Side-chain swaps in a nanobody against a DUF2787 protein

The surface this nanobody covers combines helix, strand and loop, with aromatic and aliphatic side chains lying among acidic ones. It belongs to the target, a DUF2787 domain-containing protein from Gammaproteobacteria. Every structure and binding outcome here is computed, and none is measured.

Target sequence: MNININDLPLPVTSKLTDIIKDALKGKDLNGKTSVTLNFRDPDYSAETGGYHPVEIMLKRKGDDWYFQYITDFCYVGIGPYAELVKDLDFDFGAGVFQTQYGYYRIEEASDIYPVWEQNFCFHKTKGSIYTCKVSV

Starting nanobody: QVQLQESGGGLVQAGGSLRLSCAASGSTDSIYGMGWYRQAPGKEREQVAGIISNGLTNYADSVKGRFTISRDNDTVYLQMNSLKPEDTAVYYCAAKLRSLLLYGGDDAYWGQGTQVTVSS

Numbering runs sequentially along each chain, without an antibody scheme. Each mutant makes swaps in the nanobody's binding loops, CDR1 to CDR3, and is compared with the current lead, initially the starting design.

Mutant 1 is G33W+I52L. Gly33 in CDR1 grazes target Tyr101, and Ile52 in CDR2 rests against it. Would these swaps make the binder better?

Result: Probably, yes; predicted binding improves, and this becomes the current lead. Trp33 covers target Tyr101, while Leu52 meets target Tyr104. Engaging both rings may explain the gain, though neither swap is tested alone.

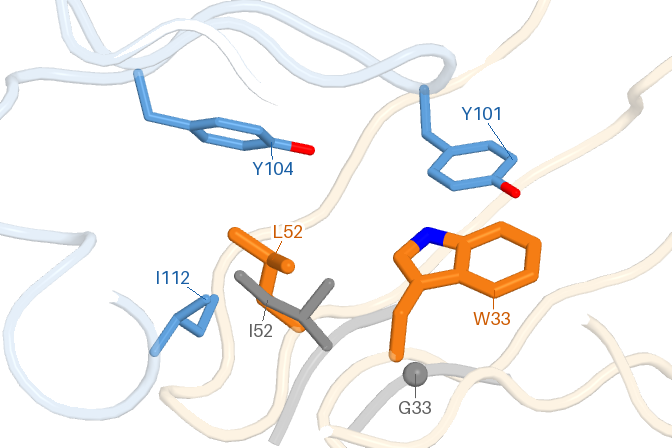
G33W+I52L beside target Tyr101 and Tyr104, with old side chains gray, new ones orange and target residues blue. Here and below, any dashes link polar atoms that lie close in one sampled model; the text counts only contacts that most of the models share.

Mutant 2 is L102V+D107F, in CDR3. Leu102 pairs backbones with target His52 and lies against target Asp72, Trp116, Asn119 and Phe120; Asp107 only brushes that histidine. Is predicted binding worse or better?

Result: Far worse. No reliable pose emerges, so there are no contacts to explain the loss.

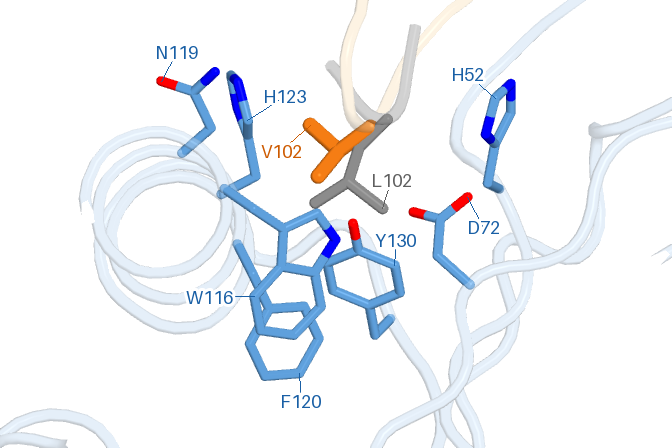
L102V near target His52, Trp116 and Phe120.

Mutant 3 is Y32F+L102V, changing the same leucine along with CDR1's Tyr32, which contacts target Ile112. Is it true that binding would be unaffected?

Result: No, predicted binding drops sharply, again without a trustworthy pose. Both failures shorten Leu102, suggesting that this lead depends on its reach.

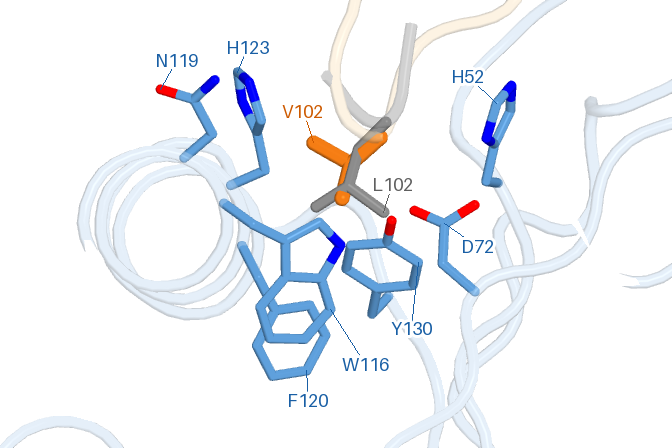
L102V with target Asp72, Asn119 and Phe120.

Mutant 4 is S99A+D107E. In CDR3, Ser99 skims target Asn119 and Asp107 skims target His52. Would this make the binder better?

Result: Probably not; it looks worse in the prediction. Ala99 stays marginal, Glu107 finds no lasting partner, and binder Arg98 loses its hydrogen bond to target Asp111's backbone. A longer acid may sit poorly near target Asp87.

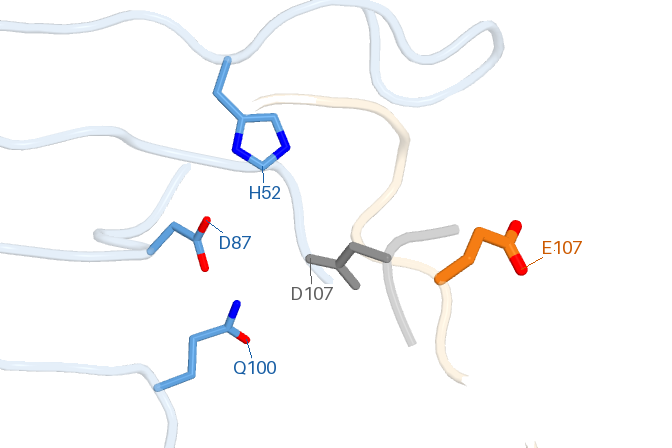
D107E near target His52, Asp87 and Gln100.

Mutant 5 is Y32F+R98L+L102V, adding one swap to mutant 3. Arg98 in CDR3 forms a salt bridge and hydrogen bond with target Asp111 and touches target Val115. Is modelled binding worse or better?

Result: Far better, making this the current lead. The pose shifts: Phe32 nestles among target Leu88, Phe97, Thr99, Tyr101 and Ile112, and Leu98 meets target Val115. Val102 pairs backbones with target Gly50, while binder Leu100 occupies Leu102's former site. Only R98L separates this from mutant 3, so it makes the difference in this combination, perhaps by releasing the salt bridge and letting CDR3 settle differently.

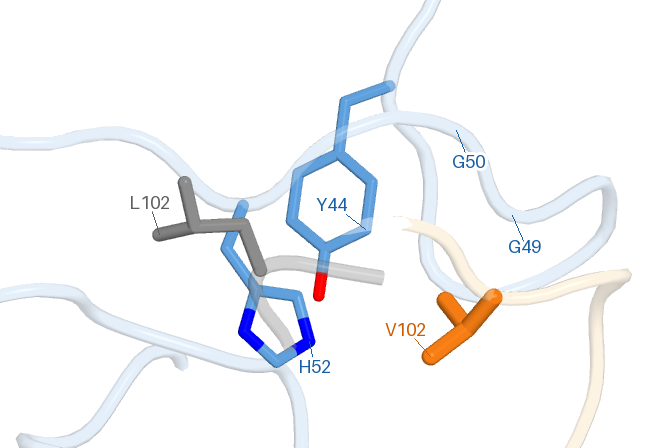
L102V by target Gly49, Gly50 and His52, with the old binder overlaid on the new pose.

Mutant 6 is T57N+L100Q. Thr57 in CDR2 hydrogen-bonds through its backbone to target Tyr104. Leu100 pairs backbones with target His52 and contacts target Asp72, Phe120 and His123. Would binding be left unaffected?

Result: No, computed binding falls steeply. The pose moves and both new residues make only glancing contact. Polar glutamine probably suits the leucine's largely aromatic site poorly.

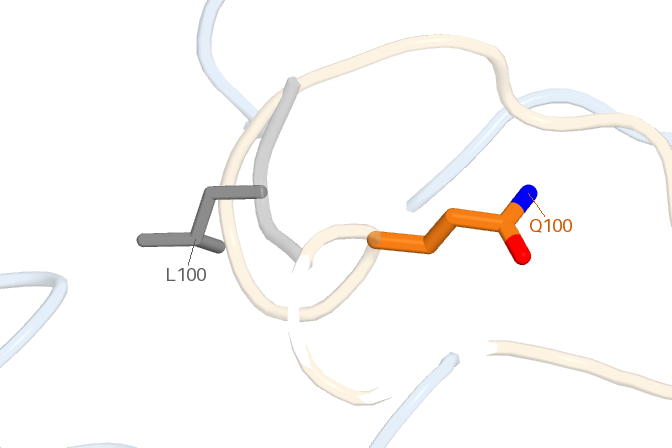
L100Q, with the old binder overlaid on the new pose.

Mutant 7 is K96T+L101K, in CDR3. Lys96 forms a salt bridge with target Asp87 and leans on target Tyr101; Leu101 touches target Gly50 and Tyr51. Would this make the binder better?

Result: Probably, yes; predicted binding rises, and this becomes the current lead. Thr96 hydrogen-bonds to target Tyr101, and Lys101 keeps contact with target Tyr51. The short hydroxyl side chain may fit well enough to offset the lost salt bridge, but either swap could be responsible.

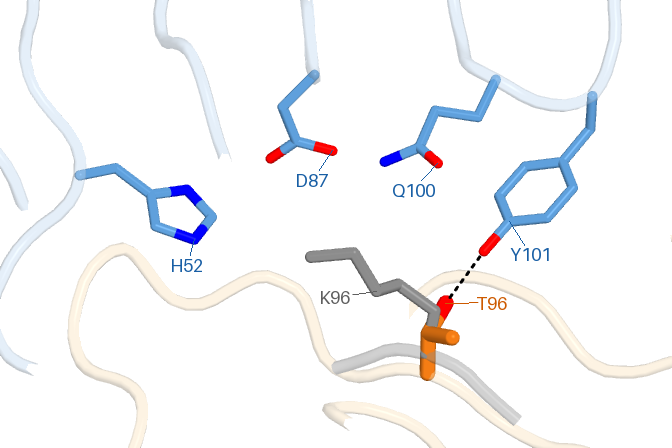
K96T near target Asp87 and Tyr101.

Mutant 8 is L100G+Y103W. Leu100 fills its site by target His52 and Phe120, while Tyr103, further along CDR3, grazes target Thr48 and Gly49. Is predicted binding worse or better?

Result: Much worse. Gly100 loses the packing and backbone bond, and Trp103 hardly reaches target Thr48. Glycine likely leaves a gap and loosens the loop.

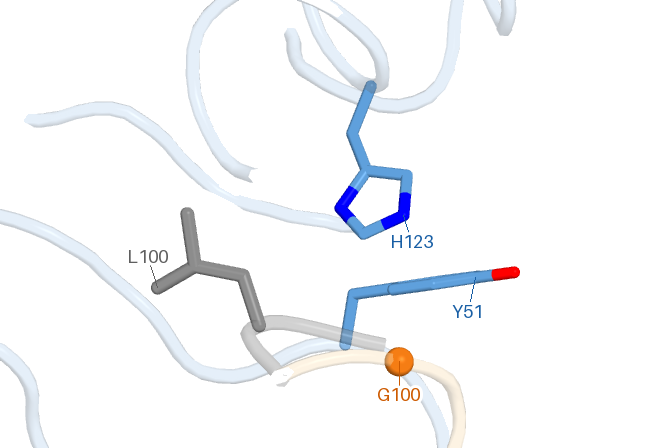
L100G by target Tyr51 and His123, with the old binder overlaid on the new pose.

Mutant 9 is F32I+W33L+T96V. All three old residues contact target Tyr101, Thr96 through a hydrogen bond. Is it true that binding would be unaffected?

Result: No, modelled binding drops greatly. Ile32 keeps target Leu88 and Ile112 but loses the tyrosine, which Leu33 and Val96 still touch. Removing two rings and a hydroxyl together probably loosens the hold on it.

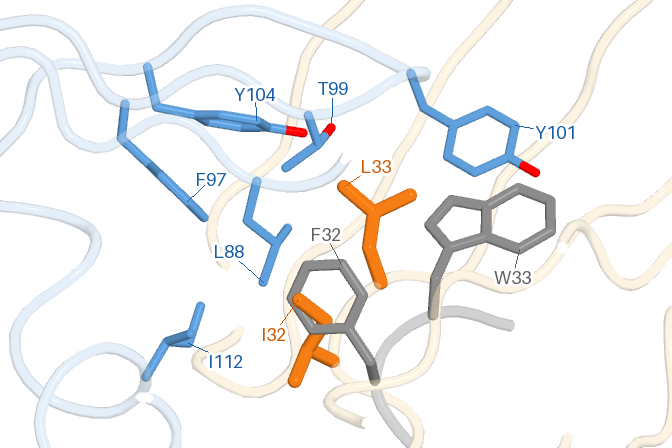
F32I+W33L among target Leu88, Tyr101 and Ile112.

Mutant 10 is L56M+L100F. Leu56 in CDR2 lies against target Tyr104 and Glu108, and Leu100 against target His52 and Phe120. Would this improve the binder?

Result: Probably not; the prediction looks far worse. Met56 keeps the same partners, but Phe100 sits against target Tyr51, Asn119 and His123 without the backbone bond. The ring may be too bulky for leucine's place.

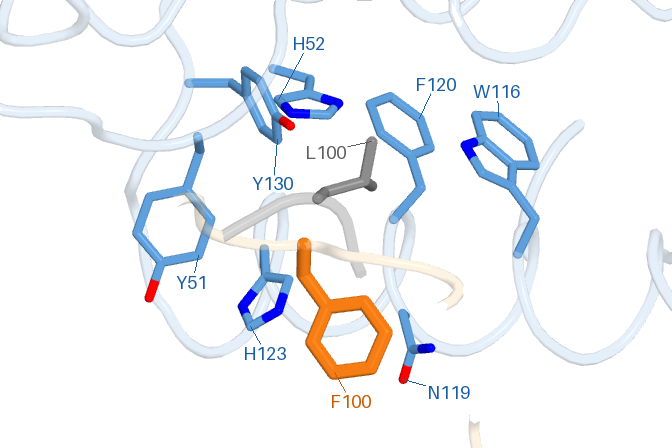
L100F near target Tyr51, His52 and His123.

Mutant 11 is S99T+L100S. Ser99 brushes target His52, beside the closely packed Leu100. Is computed binding worse or better?

Result: Worse. Thr99 stays peripheral, and Ser100 keeps the backbone bond to target His52 but none of the packing. This suggests that leucine's side chain matters in its own right.

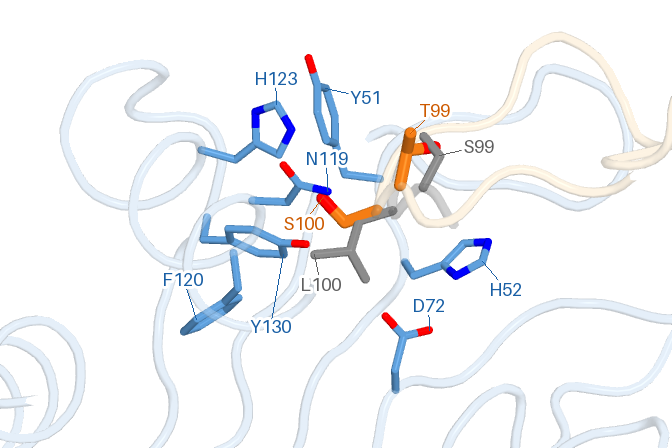
S99T+L100S near target His52, Asn119 and Phe120.

Mutant 12 is L56V+Y103T. Leu56 rests on target Tyr104 and Glu108, and Tyr103 skims target Thr48 and Gly49. Would binding stay unaffected?

Result: No, it is predicted to drop. Both positions keep their partners, but binder Asn54, Thr57 and Asn58 each lose a contact. Valine, branched close to the backbone, may disturb CDR2.

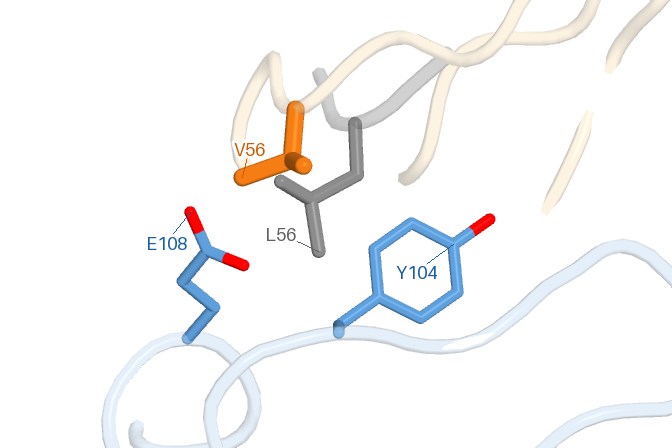
L56V beside target Tyr104 and Glu108.

Mutant 13 is N54S+L98M+S99R. Asn54 in CDR2 hydrogen-bonds to target Asp111 and the backbone of target Glu108. Leu98 contacts target Ile112 and Val115, and Ser99 grazes target His52. Would this make the binder better?

Result: Probably not; it is modelled as worse. Ser54 touches target Ile112 without either bond, Met98 moves to target Leu88 and Trp116, and Arg99 makes little contact. Serine may be too short to bridge asparagine's partners.

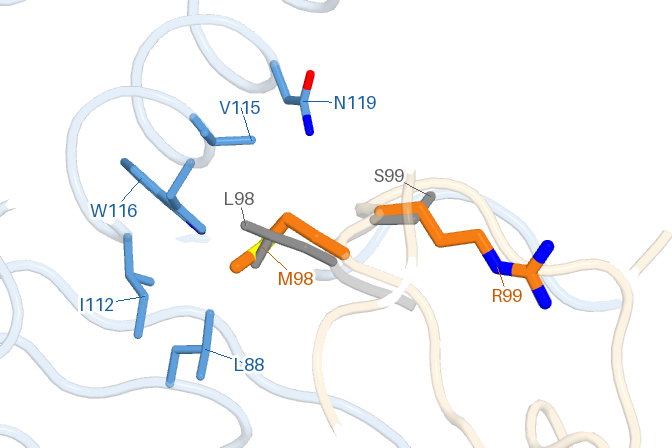
L98M+S99R near target Leu88, Trp116 and Asn119.

Mutant 14 is L98V+L100F+G105V. Both leucines contact helical target residues, and Gly105 in CDR3 pairs backbones with target Ala46. Is predicted binding worse or better?

Result: Far worse. In a shifted pose, Val98 has no stable contact, Phe100 moves to target Val115 and Trp116, and Val105 trades the backbone bond for contact with target Thr48. The loop seems unable to keep its seating.

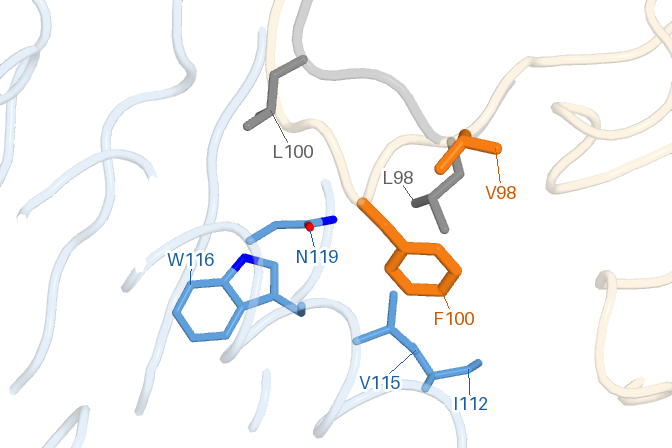
L98V+L100F by target Val115 and Trp116, with the old binder overlaid on the new pose.

Mutant 15 is N54I+L98S. Asn54 bonds to target Glu108 and Asp111, while Leu98 covers target Ile112 and Val115. Is it true that binding would be unaffected?

Result: No, expected binding falls sharply. Ile54 keeps only target Ile112, Ser98 disengages, and binder Leu100 leaves target His52 as the pose shifts. Each swap plausibly has the opposite polarity to what its site prefers.

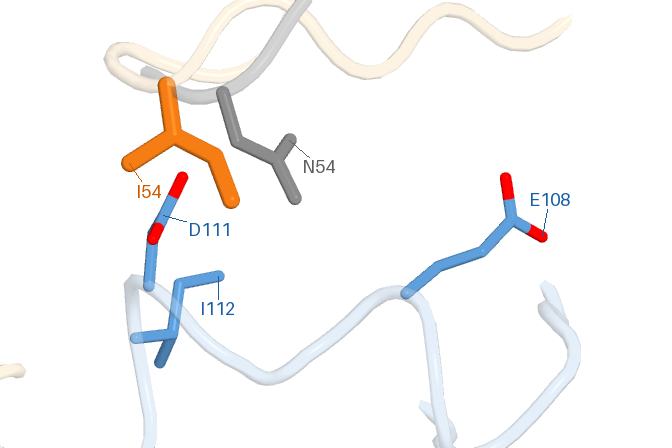
N54I beside target Glu108, Asp111 and Ile112.

Mutant 16 is N54L+Y103R, replacing that hydrogen-bonding asparagine and the tyrosine that grazes target Thr48 and Gly49. Would this make the binder better?

Result: Probably not; predicted binding is far worse. Arg103 remains peripheral, Leu54 presses against target Asp111 and Ile112, and binder Thr57 loses its bond to target Tyr104. Covering an acid without offering a hydrogen bond is likely costly.

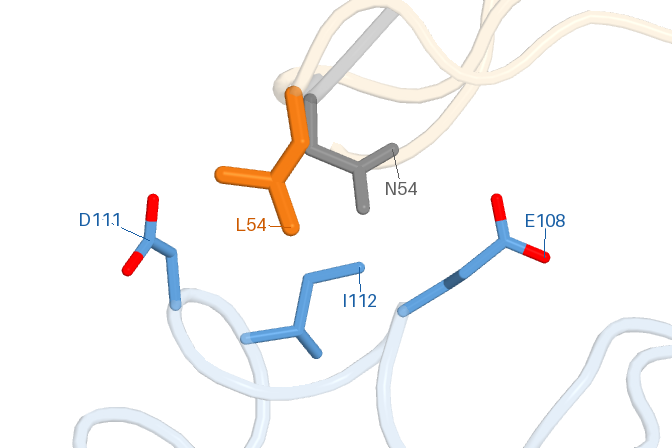
N54L beside target Glu108, Asp111 and Ile112.

The best design overall is mutant 7, carrying Y32F+G33W+I52L+K96T+R98L+L101K+L102V. Its interface is confidently modelled, and it is predicted to bind far better than the start.

Final sequence: QVQLQESGGGLVQAGGSLRLSCAASGSTDSIFWMGWYRQAPGKEREQVAGILSNGLTNYADSVKGRFTISRDNDTVYLQMNSLKPEDTAVYYCAATLLSLKVYGGDDAYWGQGTQVTVSS

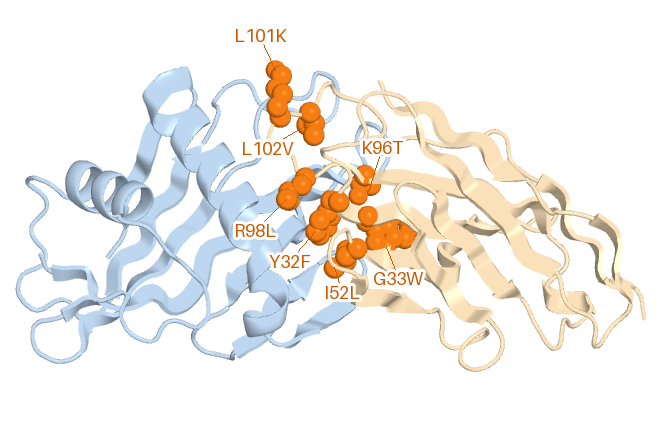
The final complex, with the target pale blue, the binder pale orange and side chains changed from the start as orange spheres.

For this target, the predictions favor well-fitted hydrophobic side chains supported by a few hydrogen bonds. In the final pose, binder Leu100 fills the site by target His52 and Phe120, and binder Leu98 covers target Ile112 and Val115. Aromatic rings at binder positions 32 and 33 and a small hydroxyl at 96 engage target Tyr101. Leucines at binder positions 52 and 56 meet target Tyr104, while binder Asn54 supplies an amide for target Glu108 and Asp111.

The predictions also favor keeping CDR3's backbone bonds to target Ala46, Gly50 and His52. They argue against glycine, polar residues or phenylalanine at binder position 100, short side chains at 98, and hydrophobic ones at 54. Because the swaps come in groups, these preferences remain inferences, and L102V shows how strongly a swap's outcome can depend on its companions.